Mutating a minibinder against Flavobacteriaceae dihydroorotase

The target was dihydroorotase from Flavobacteriaceae: MVKYVIALLFSVSTLQAQSTVDQQSTIEIGDTYKIGNPENNKYKHINFPRANFIIKRGGIANFNAIPGNLVEITAVKEKADGTTEVKLKRKDGKRFFGSHKVIEADIYAAVNSGELQAK

The starting minibinder was: SNYLYRAKRVLEVQTDAAIAEYGRLADGDPTEAQLLEIYDRQEPLYRQLRALRAQADPNSVLYAQIEDLVLDAKEQIEPLEYDMEEAREAAANQ

Modelled complex:
Amino acid sequence: MVKYVIALLFSVSTLQAQSTVDQQSTIEIGDTYKIGNPENNKYKHINFPRANFIIKRGGIANFNAIPGNLVEITAVKEKADGTTEVKLKRKDGKRFFGSHKVIEADIYAAVNSGELQAK
Amino acid sequence: SNYLYRAKRVLEVQTDAAIAEYGRLADGDPTEAQLLEIYDRQEPLYRQLRALRAQADPNSVLYAQIEDLVLDAKEQIEPLEYDMEEAREAAANQ
């Protein structure tokens, strides 16, 4: 069973009279989000690596540098518990912490909490 | 137990070395073969760490230390799998 299923592309609407489709409720590969500030200084819905692992990988575990970064969805997986997991890369092509190209998030929970912000 | 502690130390050294080597490779454009070599070292260590964890007292400091290494190995394997696929695609496009 494939753990990551590329979501069927959302229809490419060549026209848009009024926003008749709620794009925020549809998750597509290529969608852009901005990382927000976590509640209580700890991200609950973006699954960043542990600080010690980042350091062992040769990175810098500076979580204060994370808010404001733009990220792009590269994969979508519907988990058995009903949550939607996404893989995210930085839009500027750099690595998170200098060590990780991709991180995972529970996209709806992250958006509802403000940890990820559409656009 | 001295056996569990000594086995943990051996696996720790090997796991940390694999993690550091991947970090060095990530500065360049590693080939799939280079990444596979690290994956082939890390994957058996992950299995051995899980087996060792099962032998330790769950309430012990040693158990917590082994658990950290299990998590390190797991966090290493998934990015390696992702990066190997990227390297394969890059080579196919040349």

All structures and effects of mutations described here came from computational prediction, and none was measured.

1. With I19W in place, the binder was predicted to bind far worse than the starting design, which remained the reference, meaning the best design so far. I19, on the binder's first helix, had rested against target F53, K56 and R57. With tryptophan there, the binder could not be placed on the target with any confidence, so there were no new contacts to trust. My inference is that isoleucine fitted between the aromatic ring and the two long basic side chains, where an indole was too bulky.

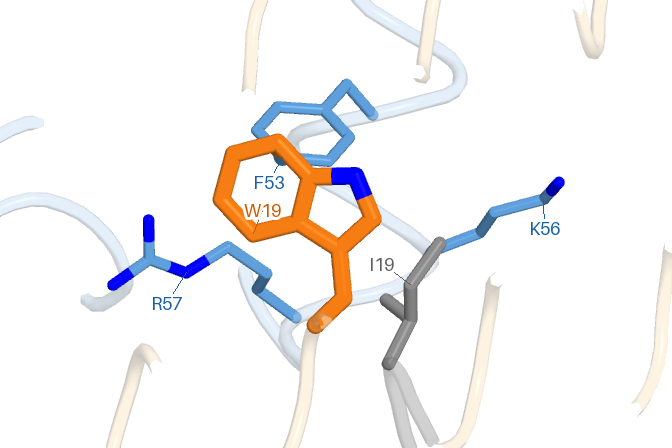
I19W beside target F53, K56 and R57, with the old side chain in gray, the new one in orange and the target's residues in blue. Only one of the repeated predictions is pictured each time, with dashes for its possible hydrogen bonds; the text follows the consensus of the predictions, so the two can differ.

2. I'd call E75R a heavy loser for predicted binding, and it was discarded. E75, on the binder's third helix, had formed a salt bridge with target R50 and leaned on target F53. The arginine variant again gave no reliable binding arrangement. Reversing the charge probably replaced an attraction to R50 with a repulsion.

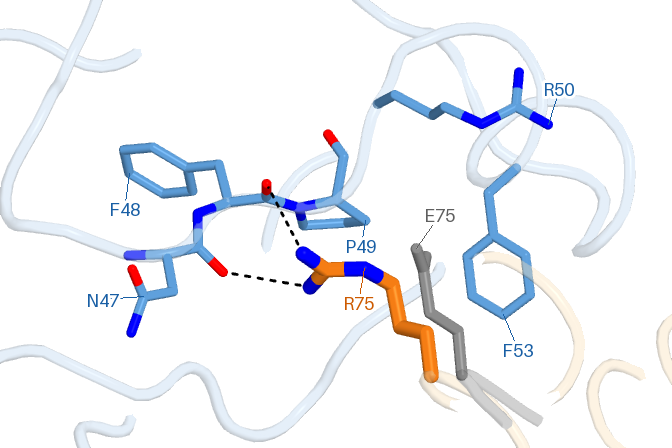
E75R with the target's N47, F48, P49, R50 and F53.

3. Applied to the reference, D72L strongly disfavored predicted binding and was dropped. Binder D72, also on helix 3, had paired with both R50 and K56 of the target while lying against F53 and K56. Leucine preserved that packing but could make neither salt bridge. Binder D68 picked up a bridge to R50, which evidently did not compensate. Since the packing survived, the charge was probably what this position needed.

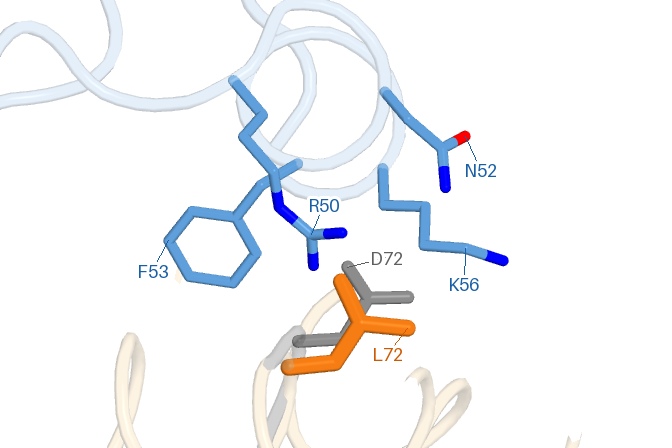
D72L among target R50, N52, F53 and K56.

4. With Y22E in place, the binder was expected to bind better, and this design became the reference. The tyrosine on helix 1 had simply lain against target R57. Glutamate kept that contact and added a salt bridge to the same arginine. This seemed a natural fit, since glutamate's methylene groups can rest along an arginine while its carboxylate meets the positive tip.

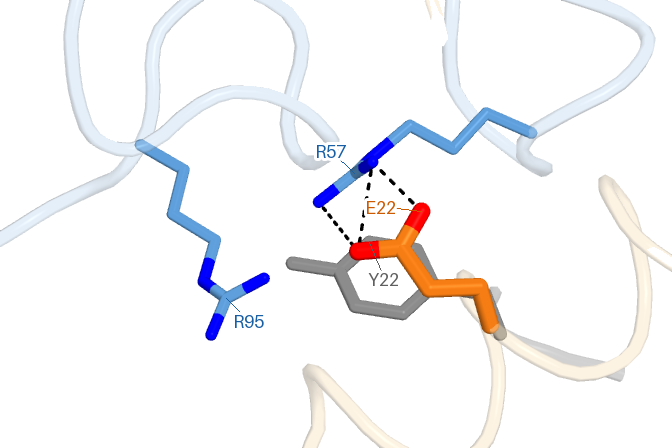
Y22E with target R57 and R95.

5. I'd call D16Y a loser for modelled binding, so D16 stayed. This helix 1 aspartate had touched target K56 and formed a salt bridge with it. Tyrosine still touched K56 and made a hydrogen bond to target N52, but the binder shifted. Binder D72 lost its own bridge to K56 and its contact with target F53, and binder E75 stopped packing against target R50. New links from binder D68, D72 and E75 to target R50, N52 and P49, respectively, did not make up the difference. The likely cost was that K56 lost both of those acidic partners.

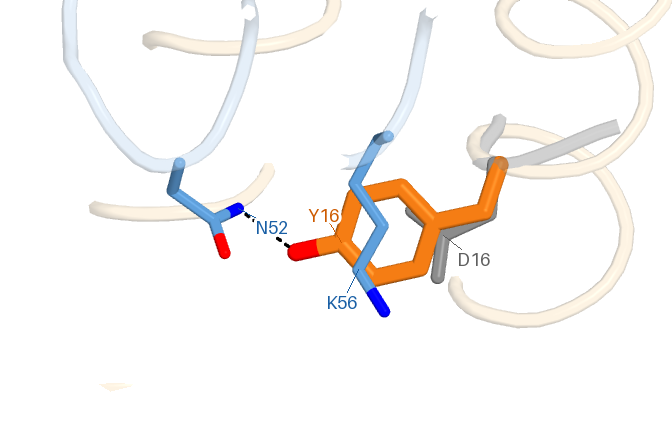
D16Y near target N52 and K56, with the old binder laid onto the new pose.

6. Applied to the reference, Y82E favored predicted binding and was carried forward with Y22E. The local contacts did not explain this. The helix 3 tyrosine had rested on target K87 and V102, whereas glutamate gave up that packing and sat near the target's like-charged E85 and E104. However, the binder also moved: its D83 and E86 both formed salt bridges with target K87, and its E75 reached target P49, while its D72 slipped off F53. The benefit may have come from that repositioning.

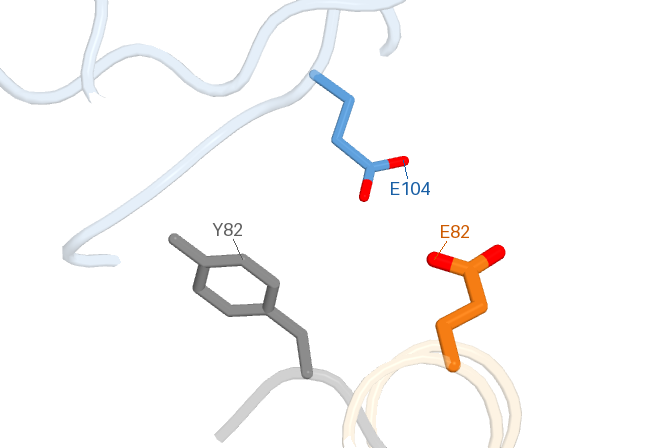
Y82E and target E104, with the old binder superimposed on the new pose.

7. With G23F/A64G in place, the binder was predicted to bind worse, and neither mutation was kept. G23, on helix 1, had only grazed target R57, while phenylalanine lay against both R57 and G58. Binder position 64, on helix 3, had no lasting contact with the target in either form, and elsewhere binder E75 lost touch with target P49. The ring could have disturbed the fit, or the new glycine could have loosened its helix, but this trial could not separate the two.

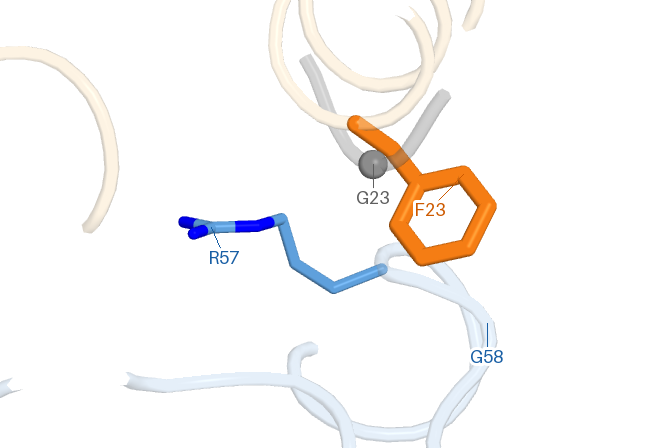
G23F, from G23F/A64G, beside target R57 and G58.

8. I'd call E43R/P79L a winner for predicted binding, and both mutations joined the reference. Binder position 43, on helix 2, made no consistent target contact before or after. P79 had made none either, but leucine there reached target F53, R57 and H100. The binder shifted, bringing its E82 against target K87 and V102, with a salt bridge to K87, and away from target E85. Meanwhile, binder E22 lost its packing and salt bridge with R57. Leucine could have helped by adding nonpolar contact and replacing a proline within helix 3, but neither mutation was tested alone, so the credit belonged to the pair.

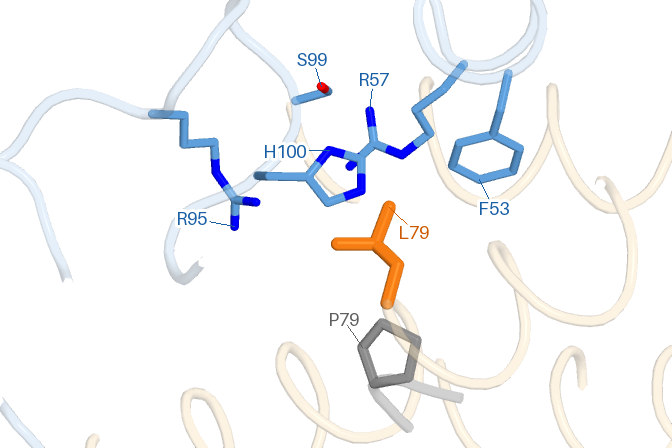
P79L with target F53, R57, R95, S99 and H100, the old binder overlaid on the new pose.

9. Applied to the reference, G23F/I38V sharply disfavored computed binding and was set aside. Phenylalanine again turned a glancing contact with target R57 into real packing, and binder position 38, on helix 2, stayed out of the interface. Binder E22 regained its bridge to R57 and binder E82 moved clear of target E104, but binder E75 lost target P49. These changes hardly accounted for so large a drop. The smaller valine might have weakened the binder's internal packing, though that was only a guess.

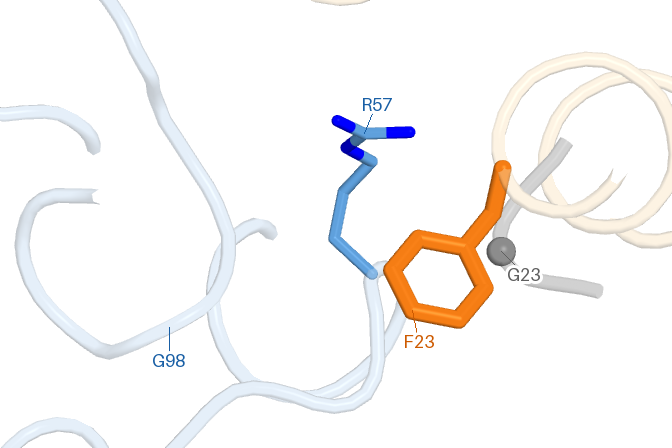
G23F, from G23F/I38V, with target R57 and G98.

10. With G23F alone in place, the binder was expected to bind worse, so glycine stayed. The ring settled on target R57 and G58, where glycine had scarcely reached R57. In exchange, binder D16 lost its packing on target K56, binder D68 its backbone hydrogen bond to R50, and binder E75 its contact with P49. That last loss appeared in all three G23F variants, suggesting that bulk here compromised the fit elsewhere. The drop was smaller than in trial 9, on the same reference, so I38V had probably added harm there.

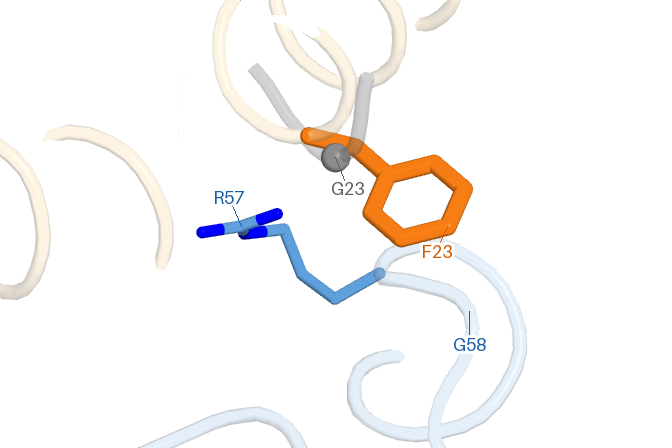
The single mutation G23F next to target R57 and G58.

11. I'd call E37R neutral for predicted binding, and the reference kept E37. This helix 2 position had no stable contact with the target as either glutamate or arginine, which probably explained why it tolerated a charge reversal. Binder E22 recovered its packing and salt bridge with target R57, without any clear benefit overall.

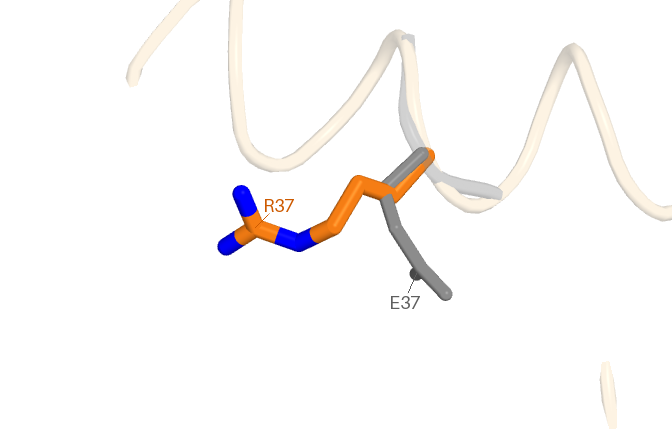
E37R, with no target residue near enough to be drawn.

12. Applied to the reference, the reversion E22Y disfavored modelled binding, and glutamate was retained. By then E22 only brushed target R57, and tyrosine made fuller contact with it. Binder A26 gained a backbone hydrogen bond to target R95, and binder D27 and D68 gained salt bridges to target R57 and R50, respectively. Against that, binder E75 lost its whole hold on R50: the packing, the salt bridge and the hydrogen bond to its backbone. Glutamate had now beaten tyrosine in two backgrounds, perhaps because it suited the positive surroundings of R57 without unsettling other contacts.

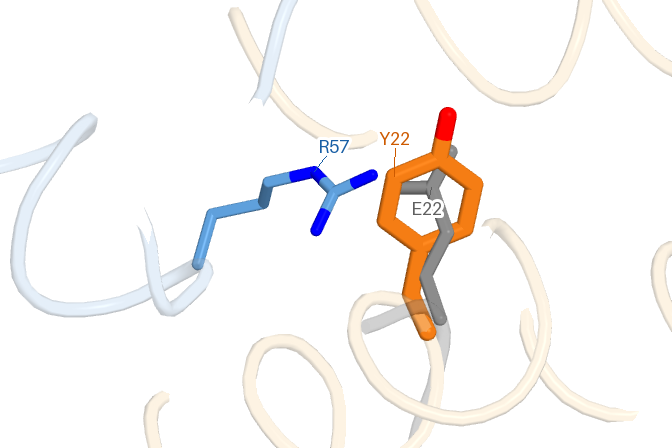
E22Y beside target R57.

13. With D83Y in place, the binder was predicted to bind worse, and the reference stood. D83, on helix 3, had formed salt bridges with target R57 and R95, whereas tyrosine only skimmed target R57 and K101. Binder E22 and D27 took over the pairings with R57 and R95, but binder D68 lost its backbone hydrogen bond to target R50 and binder E82 came off V102. A small acid apparently served these two arginines better than a ring that found little to rest on.

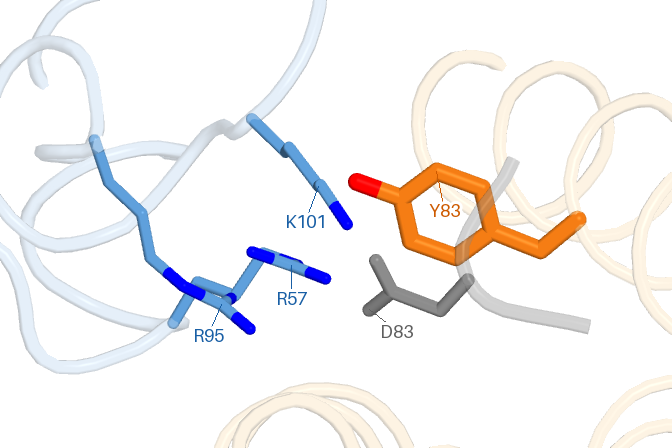
D83Y with target R57, R95 and K101.

14. I'd call E75Y a loser for computed binding by a wide margin, and it was not kept. Tyrosine preserved the glutamate's packing on target P49 and F53 but lost every interaction with target R50. Binder D72 also stopped packing on target K56, and binder L79 came away from R57 and H100. New polar links from binder E22 to target R57, and from A26 and D27 to target R95, did not rescue it. Together with E75R, this suggested that position 75 needed an acid able to engage R50.

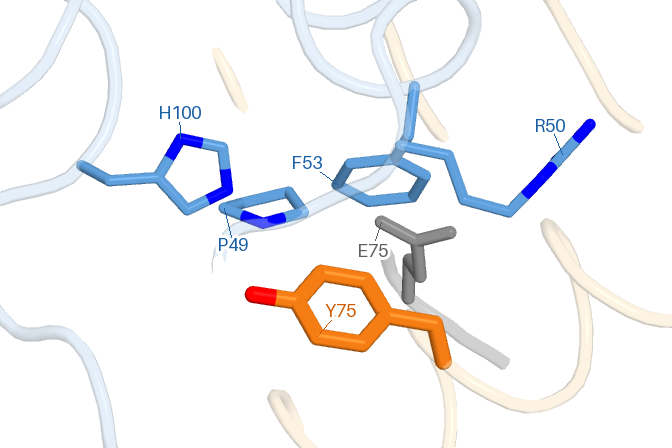
E75Y among target P49, R50, F53 and H100.

15. Applied to the reference, D16N was about neutral for predicted binding and was not adopted. Asparagine kept the packing against target K56 and replaced the salt bridge with a hydrogen bond, while binder E22 again bridged to target R57. This refined the lesson of trial 5. The charge at position 16 seemed dispensable when a similarly sized polar group still engaged the lysine, so tyrosine had more likely suffered from its bulk and the accompanying shift.

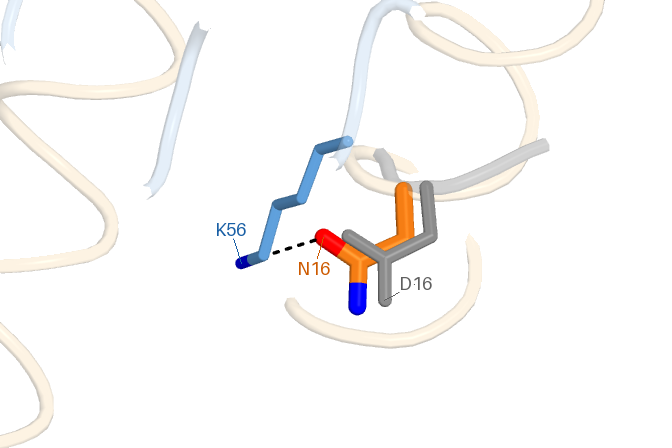
D16N next to target K56.

16. With L71F in place, the binder was expected to bind far worse, and leucine stayed. L71, on helix 3, had lain against target R50, but the larger phenylalanine hardly touched it. Binder E75 also lost its packing on R50, and renewed contact between binder E22 and target R57 did not offset this. I suspect the flat, rigid ring could not sit along the arginine as the branched leucine had.

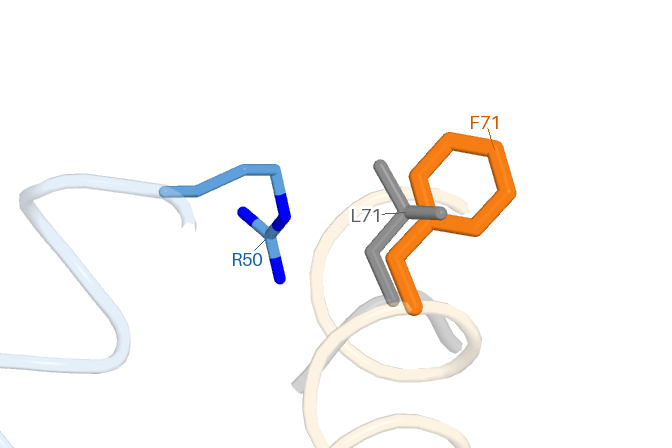
L71F beside target R50.

The best design overall was the one from trial 8, carrying Y22E/E43R/P79L/Y82E. It was predicted to bind far better than the starting design, with a confidently modelled interface.

Its sequence was: SNYLYRAKRVLEVQTDAAIAEEGRLADGDPTEAQLLEIYDRQRPLYRQLRALRAQADPNSVLYAQIEDLVLDAKEQIELLEEDMEEAREAAANQ

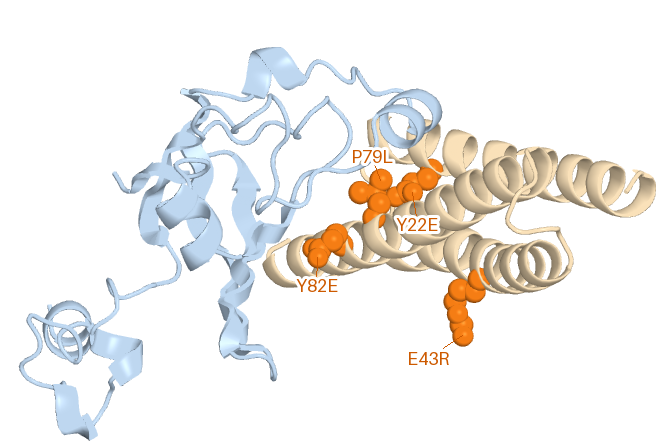
The whole final complex, with the target in pale blue, the binder in pale orange and the side chains changed by Y22E/E43R/P79L/Y82E as orange spheres.

For this target, the predictions favored acidic side chains facing its basic residues, arranged around a compact nonpolar contact with its F53. Target R50 looked the most demanding, calling for binder E75, D72 (which also bridged to K56) and L71, supported by a backbone hydrogen bond involving D68. Binder I19, Q76 and L79 covered F53, with medium-sized aliphatic residues at 19 and 79, although L79 was only tested together with E43R. Further along helix 3, the favored design paired its E82 and E85 with target K87, its D83 with R57 and R95, and its E86 with R95. On helix 1, position 22 did better as glutamate than as tyrosine, and position 16 accepted either aspartate or asparagine against target K56.

The predictions argued against removing the acids at binder positions 72, 75 and 83, and against the aromatic residues tried at 16, 19, 23 and 71. Extra local packing was a poor trade when it came with a weaker hold on target P49, R50 or K56.